# Fitting a minibinder to an anti-sigma factor antagonist

The binder covered a largely helical surface of the anti-sigma factor antagonist from Nonomuraea. This surface included an exposed tryptophan, an aspartate and two serines at the start of the same helix, and a neighbouring patch of leucine, isoleucine and threonine.

Target sequence: MARLVIDMERHGDVDVVRLTGELDMSSKHLLTTALAGPLAAERPRIVLDMAGLRFCDSSGLWQLIDSQRRAESRGGGLRLAGVRGVLARLLTITQLVDQFPPYGSLEDACHWSSLR

The 93-residue starting minibinder: NKKGKKVKKELKITEKKKKGGIVEIKIEIDVTEGGKKEKYILKIELENPTEDDLEQVEFFAELAKNAKTSHIEEILLFLAFSMGSGFSFERKQ

Backbone model:
């Protein structure tokens, strides 16, 4: 029984990565592996769908930050959709909401301006 | 209004290597707000930490320093419960 399950799909030129379960020290390597392909693209456009994520600790958040930095270093970006519960609280108290702005829906998060 | 209130925060992080590959990290955050002083102390033990583990600790310590005073304890304990093989926490006024 996997503590974290990752499903991948593509919406246009945006990679959508759905996380279900727990993102922590023991499972974060699964996200690293799943993101290897999307992050290799020129100007990656990645959306993590967090709606099924039931738990995230400091190691999980650290992984999200690292993944976003890697996407940005290639001229792209990484967005979070469906952030709620503990992760929403964590982003608020650590003042990371500007770095991970809330998107109201997966569809909104996938709307990447062509004029960027 | 933060402009009308004097707030000063200082962060100090020290490392101490212990037996068995354990590294103790002491995080001290001193807060002076409107003449009132508080000190937050977290000591966290890490078993055989990687460089990435140490960077994570430093990152979250900085986030705690920069947070609202009322959130410092919660961020430090969040880090401790996630990473520490053992820890102690103290708040002094």
């Amino acid at each position: 029984m996997a503590r974290l399950v990752i499903d991948m799909e593509r919406h246009g030129d945006v990679d959508v990565v759905r996380l279900t379960g727990e993102l922590d020290m023991s499972s974060k390597h699964l996200l690293t592996t799943a993101l290897a392909g999307p992050l290799a693209a020129e100007r990656p456009r990645i959306v993590l769908d967090m709606a099924g994520l039931r738990f995230c600790d400091s190691s999980g958040l650290w992984q999200l930050i690292d993944s976003q930095r890697r996407a940005e270093s290639r001229g792209g970006g990484l967005r979070l959709a469906g952030v709620r519960g503990v992760l929403a609280r964590l982003l608020t108290i650590t003042q990371l909401v500007d770095q991970f702005p809330p998107y109201g829906s997966l569809e909104d998060a996938c709307h990447w301006s062509s004029l960027r | 209004n933060k402009k009308g209130k004097k707030v000063k925060k200082e962060l100090k992080i020290t490392e101490k290597k212990k037996k068995g590959g354990i590294v103790e990290i002491k995080i001290e955050i001193d807060v002076t707000e409107g003449g009132k002083k508080e000190k937050y102390i977290l000591k966290i033990e890490l078993e055989n930490p990687t460089e990435d583990d140490l960077e994570q600790v430093e990152f979250f310590a900085e986030l705690a320093k920069n947070a609202k005073t009322s959130h410092i304890e919660e961020i430090l304990l969040f880090l401790a419960f996630s990473m520490g093989s053992g820890f102690s926490f103290e708040r002094k006024q």

All structures here were computed, and each verdict came from a prediction of the interface, not from an affinity measurement.

Two binder helices formed the interface, the first through residues from D52 to N66 and the second through residues from H71 to S82. Each mutant was made from the current lead, meaning the best design up to that point. Residues below belong to the binder unless marked as the target's.

## Where the two helices met the target

The first mutant combined F59P and L63I, and predicted affinity fell. In the first helix, F59 had rested against target W62 and I65, and L63 against target T94 and L96. Proline kept only target W62, and isoleucine only target T94. Lost hydrophobic coverage was a likely cause, possibly compounded by proline's tendency to disrupt a helix.

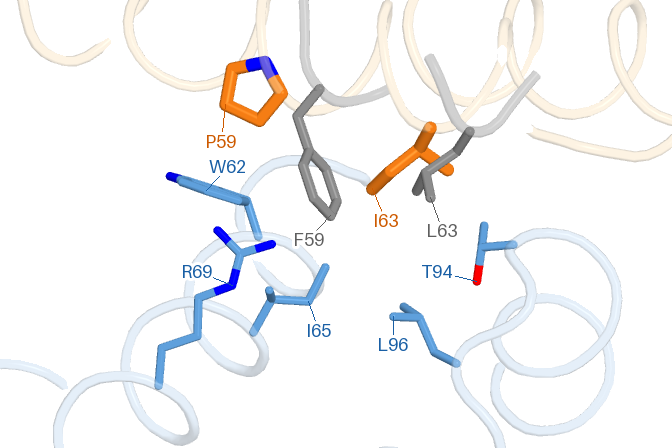
F59P and L63I near target W62, I65, T94 and L96, with old side chains gray, new ones orange and target residues blue. Here and below, any dashes link polar atoms that lie close in one sampled model; the text goes by what most predictions agree on, which may be fewer bonds.

With S70E and M83Y in the second helix, predicted binding was stronger. M83 had only grazed target S58 and S59, whereas tyrosine lay against target M25. Position 70 made no consistent contact either way, so the pairing of an aromatic ring with methionine was the more plausible explanation, though it was not isolated. Both replacements entered the current lead.

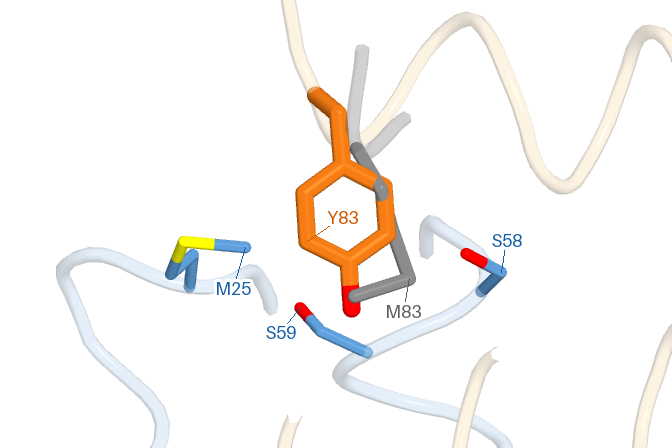
M83Y beside target M25, S58 and S59.

F60Y with F78I gave a far poorer predicted binder, which could not be placed reliably on the target. Both phenylalanines had contacted target S58 and L61, with F60 also reaching target W62 and F78 reaching target D57 and L90. An added hydroxyl or a missing ring may have upset this shared cluster.

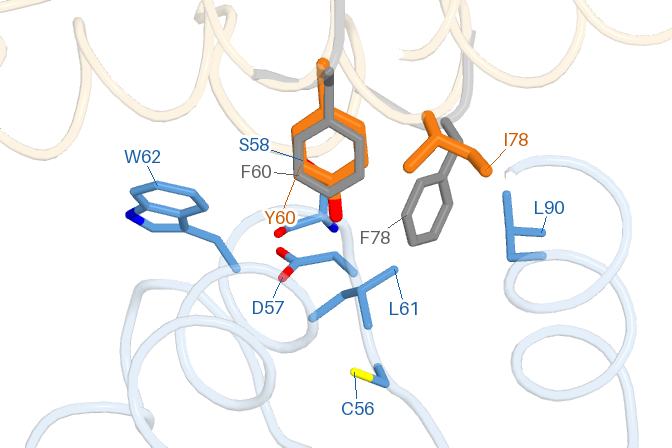
F78I and F60Y, overlaid on the earlier design's pose, near target S58, L61, W62 and L90.

Q56G, F59I, L63A and G84A together lowered predicted affinity sharply. Glycine gave up Q56's hydrogen bond to target S58, I59 no longer reached target I65, and A63 lost target L96. Loop position 84 had no lasting contact before or after. Shrinking several side chains along the first helix probably left too little to cover the target's hydrophobic surface.

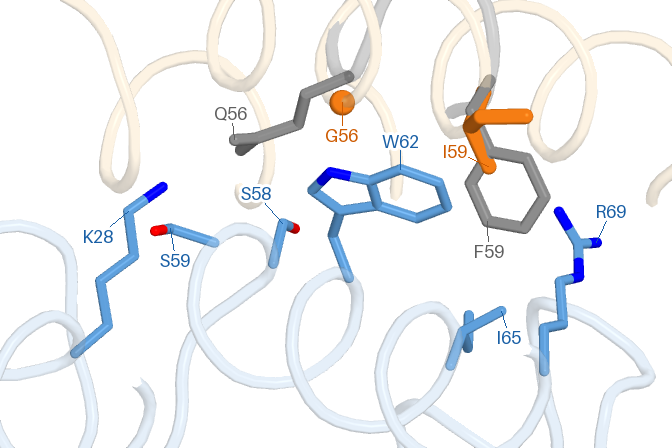
Q56G and F59I near target S58, S59, W62 and I65.

Predicted binding was reduced in the mutant carrying Q56R and F60M. Arginine stayed against target W62, but lost the hydrogen bond to target S58 and brought a positive charge near target K28. Methionine retained target L61 while losing target S58 and W62. Repulsion and thinner packing could both have contributed.

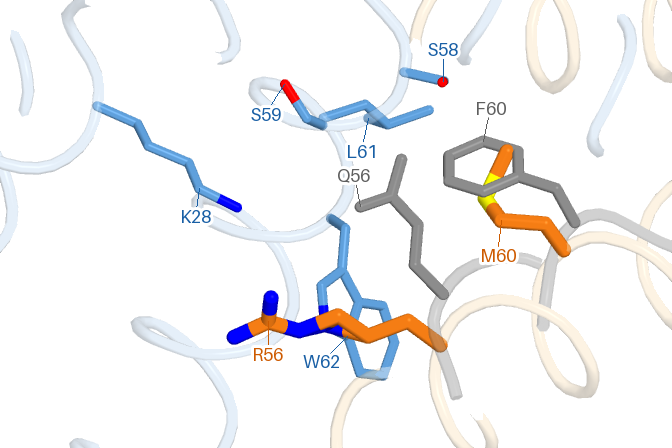
Q56R and F60M with target K28, S58, L61 and W62.

D52E, E55L, A67G and L79I left predicted binding essentially unchanged. The first two replacements removed, respectively, a hydrogen bond and a packing contact with target W62, while positions 67 and 79 remained marginal. F78 picked up target V86 and I93, which may have offset the losses. None of these replacements was kept.

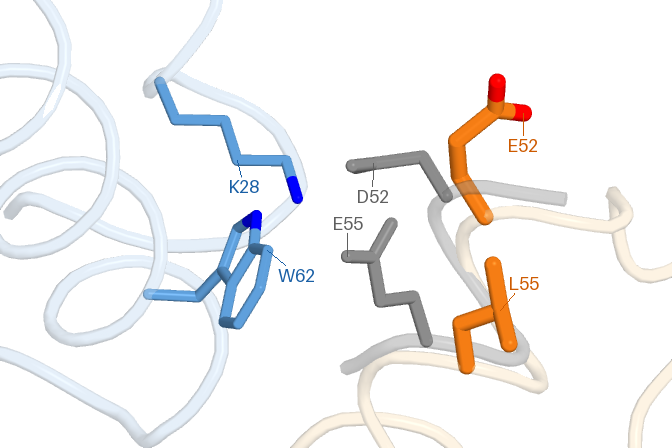
D52E and E55L near target K28 and W62.

## Around the target's tryptophan and serines

The next mutant carried T32I, Q56G, F59Y and S82G, and predicted affinity rose. Y59 kept phenylalanine's contacts with target W62 and I65, and strand position 32 stayed out of the interface. The glycines gave up side-chain hydrogen bonds, Q56's to target S58 and S82's to target D57 and S58. Meanwhile, D53 gained a salt bridge with target K28 and a contact with target M25. Removing side chains may have let the helices settle differently. All four replacements were carried forward.

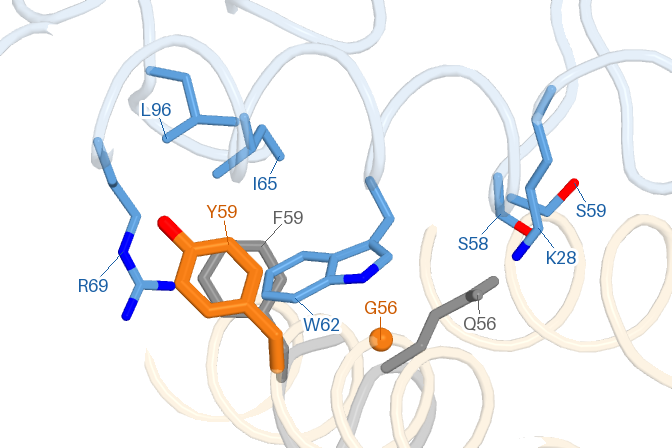
F59Y and Q56G near target S58, S59, W62 and I65.

After E74G and F78N, predicted binding was much weaker. Glycine removed E74's salt bridge with target R89 and most of its contact with target I93. F78 had spanned target D57, S58, L61 and L90, but asparagine reached only the last. A small polar amide seemed a poor match for those leucines, although the lost charge pair could also have mattered.

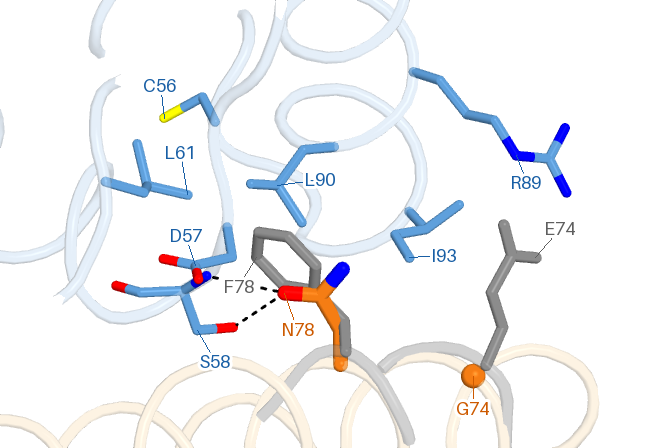
F78N and E74G with target L61, R89, L90 and I93.

D52F plus F60L produced a better predicted binder. D52, early in the first helix, had formed a salt bridge with target K28 but also sat near the like charge of target D66. Phenylalanine kept the backbone hydrogen bond to target W62 and spread across target W62, Q63 and D66. L60 retained only target S58, losing target L61 and W62, so new packing and relief of repulsion at position 52 offered the likelier explanation. This mutant became the current lead.

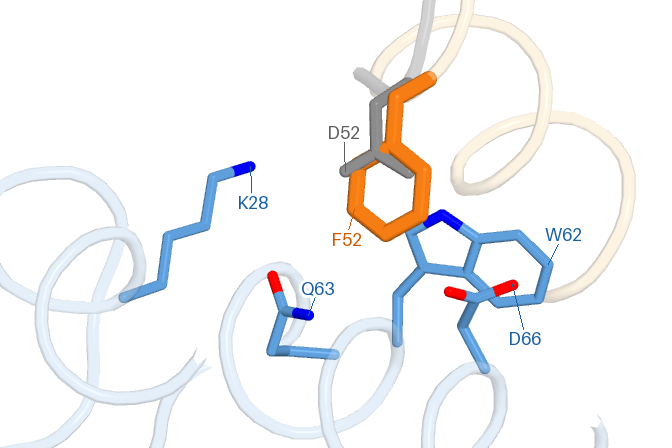
D52F among target K28, W62, Q63 and D66.

## The second helix and the edges of the site

Y59F, F78L, G82S and Y83L brought a large decrease in predicted affinity. F59 held the same partners and added target R69, and S82 restored hydrogen bonding to target S58. However, L78 only skimmed the surface that phenylalanine had covered, and L83 lost target S58. The missing rings on the second helix were the main suspects.

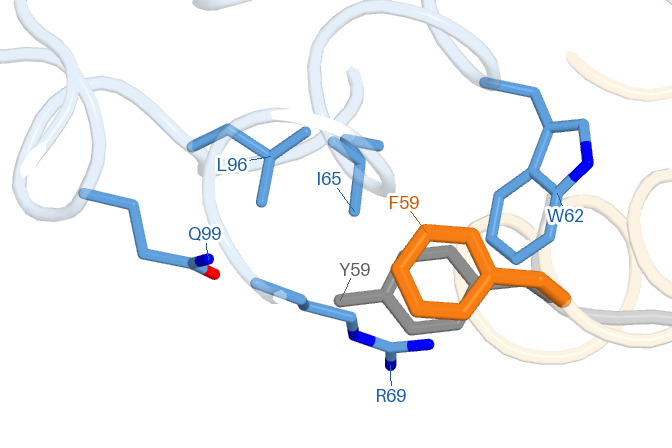
Y59F beside target W62, I65 and R69.

Predicted affinity fell steeply with G56K and Y83L. Y83 had covered target M25, S58 and S59, whereas leucine made only glancing contact with the first two. Lysine gained a hydrogen bond to target S59 and contact with target W62, but F52's backbone bond to target W62 and D53's salt bridge disappeared. A long side chain at position 56 may have displaced its neighbours.

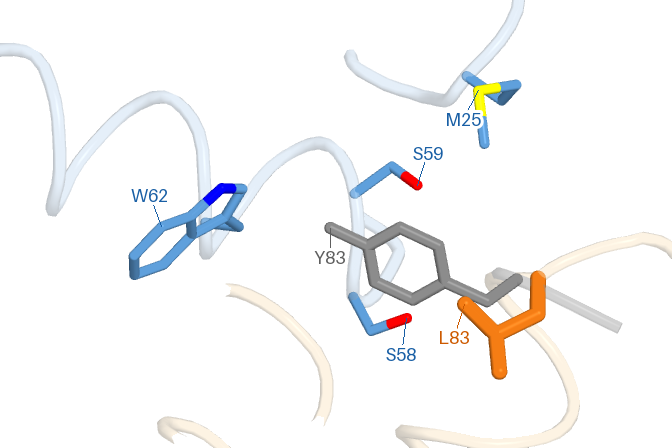
Y83L near target M25, S58, S59 and W62.

The K65P and Y83F mutant showed about the same predicted binding and was not adopted. Position 65 did not engage the target as either residue. F83 preserved the contacts with target M25, S58 and S59 and added target W62, suggesting that tyrosine's hydroxyl was dispensable.

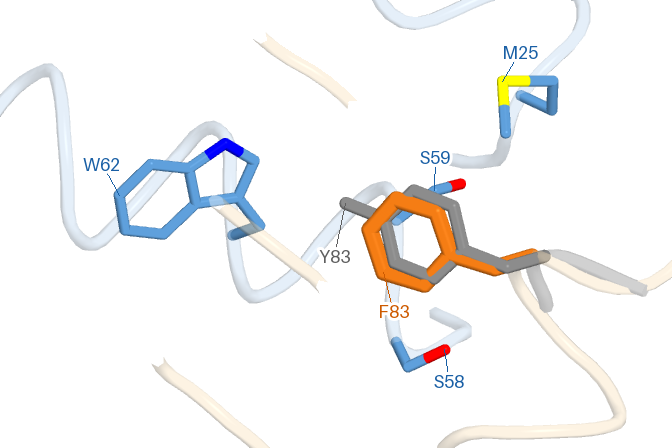
Y83F with target M25, S58, S59 and W62.

E58K and G86S made no appreciable difference to predicted affinity. Neither position, one in the first helix and one in a strand, had a regular partner on the target before or after. The current lead stayed as it was.

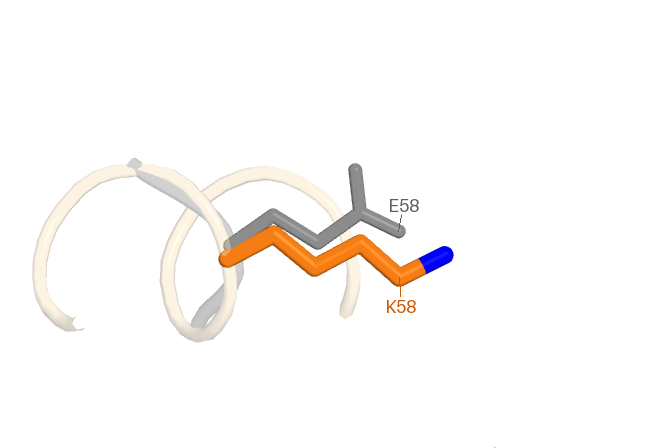
E58K, with no target residue near enough to draw.

For D53L with F78L, predicted binding was greatly reduced. L53 exchanged the salt bridge with target K28 for contact with target M25. L78 kept target L90 and the backbone hydrogen bond to target S58, but lost the ring's packing against target D57, S58 and L61. Hydrophobicity alone appeared insufficient at position 78, though the broken salt bridge may have shared the blame.

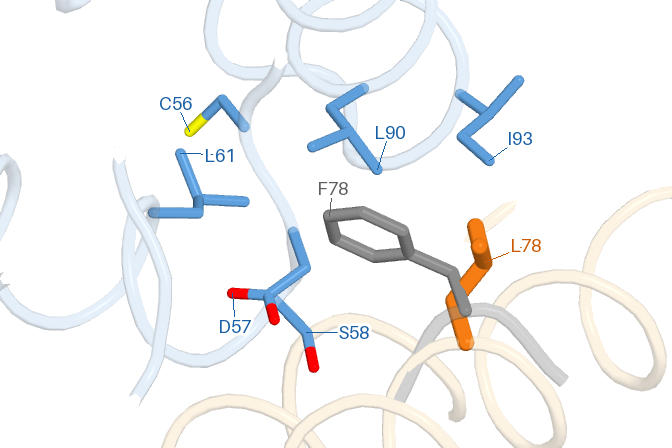
F78L among target D57, S58, L61 and L90.

When K5E accompanied Y83F, predicted affinity held steady, and neither was retained. Loop position 5 stayed clear of the target, while F83 again covered tyrosine's partners plus target W62. This supported the idea that either ring suited position 83.

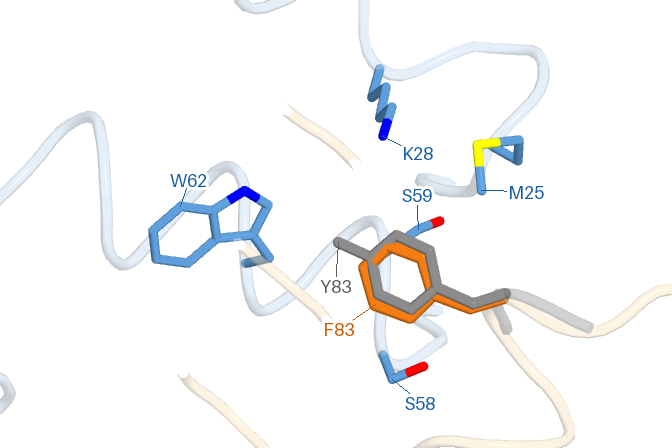
Y83F near target M25, K28, S58, S59 and W62.

## Opposite target D57

D53L paired with G82R gave far weaker predicted binding, with no dependable model of the complex. D53 had paired with target K28, and G82 had lain just within reach of target M25, D57, S58 and S59. Arginine might seem a natural partner for that aspartate, but there may have been no room for it.

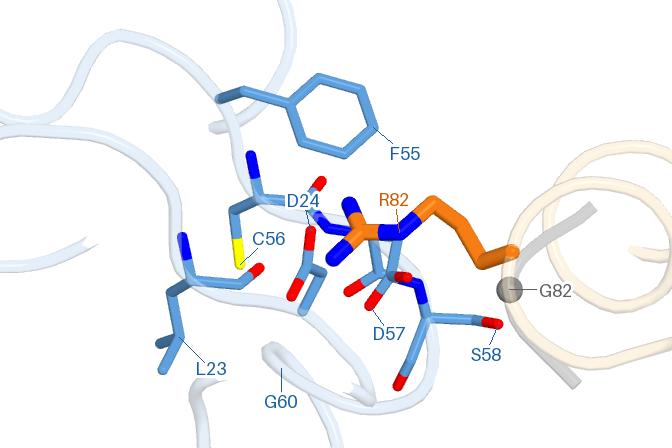
G82R, overlaid on the earlier design's pose, near target D24, C56, D57 and S58.

A mutant combining F52R, L60K, L79H and G82A was a much poorer predicted binder. R52 formed a salt bridge with target D66, but lost phenylalanine's packing and approached the positive charge of target R70. K60 added a hydrogen bond to target S58, H79 leaned on that same serine, and A82 met target D57. These gains apparently could not offset the lost ring, the loss of D53's salt bridge and the possible cost of burying polar groups.

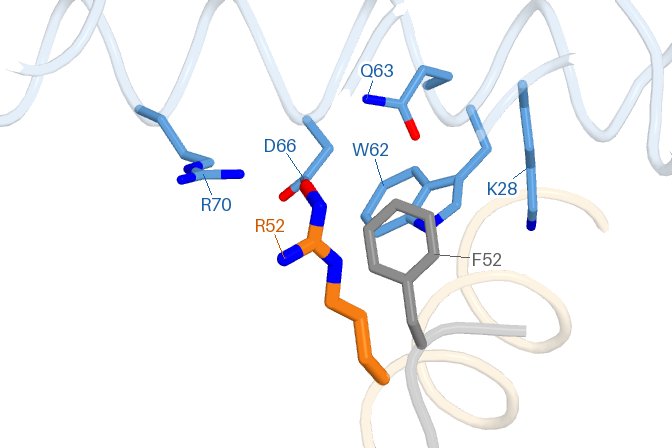
F52R near target W62, Q63, D66 and R70.

With G56S and G82E, predicted affinity dropped heavily, and the binding arrangement became too uncertain to assign contacts. Both glycines had made only light contact, G56 with target W62 and G82 around target D57. Crowding was plausible, as with arginine at position 82, and glutamate could also have been repelled by target D57.

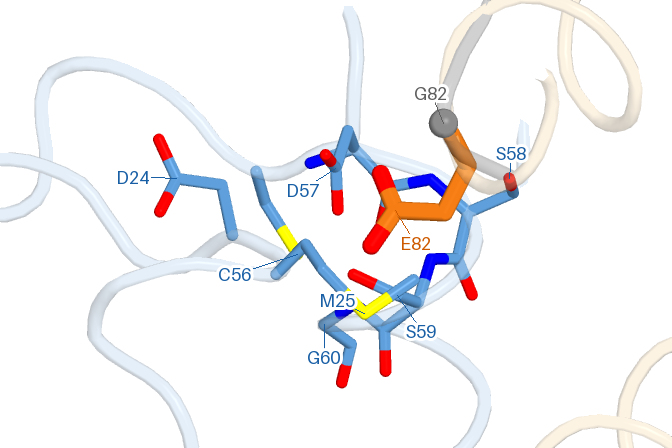
G82E, overlaid on the earlier design's pose, near target D24, M25, D57 and S58.

## The interface as a whole

The best design was the lead established by D52F and F60L, which also carried T32I, Q56G, F59Y, S70E, S82G and M83Y. Its predicted binding was far stronger than that of the starting design, and its interface was modelled with confidence.

Final sequence: NKKGKKVKKELKITEKKKKGGIVEIKIEIDVIEGGKKEKYILKIELENPTEFDLEGVEYLAELAKNAKTEHIEEILLFLAFGYGSGFSFERKQ

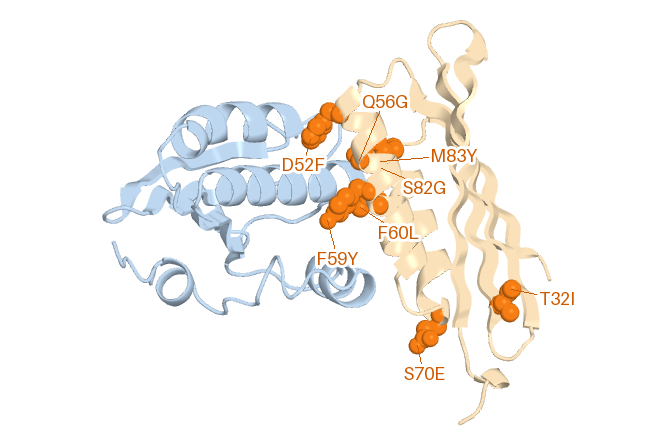
The final complex, with the target pale blue, the binder pale orange and side chains that differ from the start as orange spheres.

Because every mutant carried several replacements, preferences at single positions remained inferences. The predictions favored aromatic side chains on both helices: F52 and a tyrosine or phenylalanine at 59 around target W62, F78 across target D57, S58, L61 and L90, and tyrosine or phenylalanine at 83 against target M25. Position 60 accepted leucine or phenylalanine. L63, H71 and I75 covered the patch formed by target I93, T94 and L96, while acidic D53 and E74 paired with target K28 and R89.

The clearest thing to avoid was replacing F78, since every mutant that did so had much weaker predicted binding. The predictions also went against designs with leucine at 83, a long positive side chain at 56 or a bulky charged one at 82. Extra hydrogen bonds did not reliably help. Overall, they favored broad aromatic packing flanked by salt bridges, with little bulk at positions 56 and 82.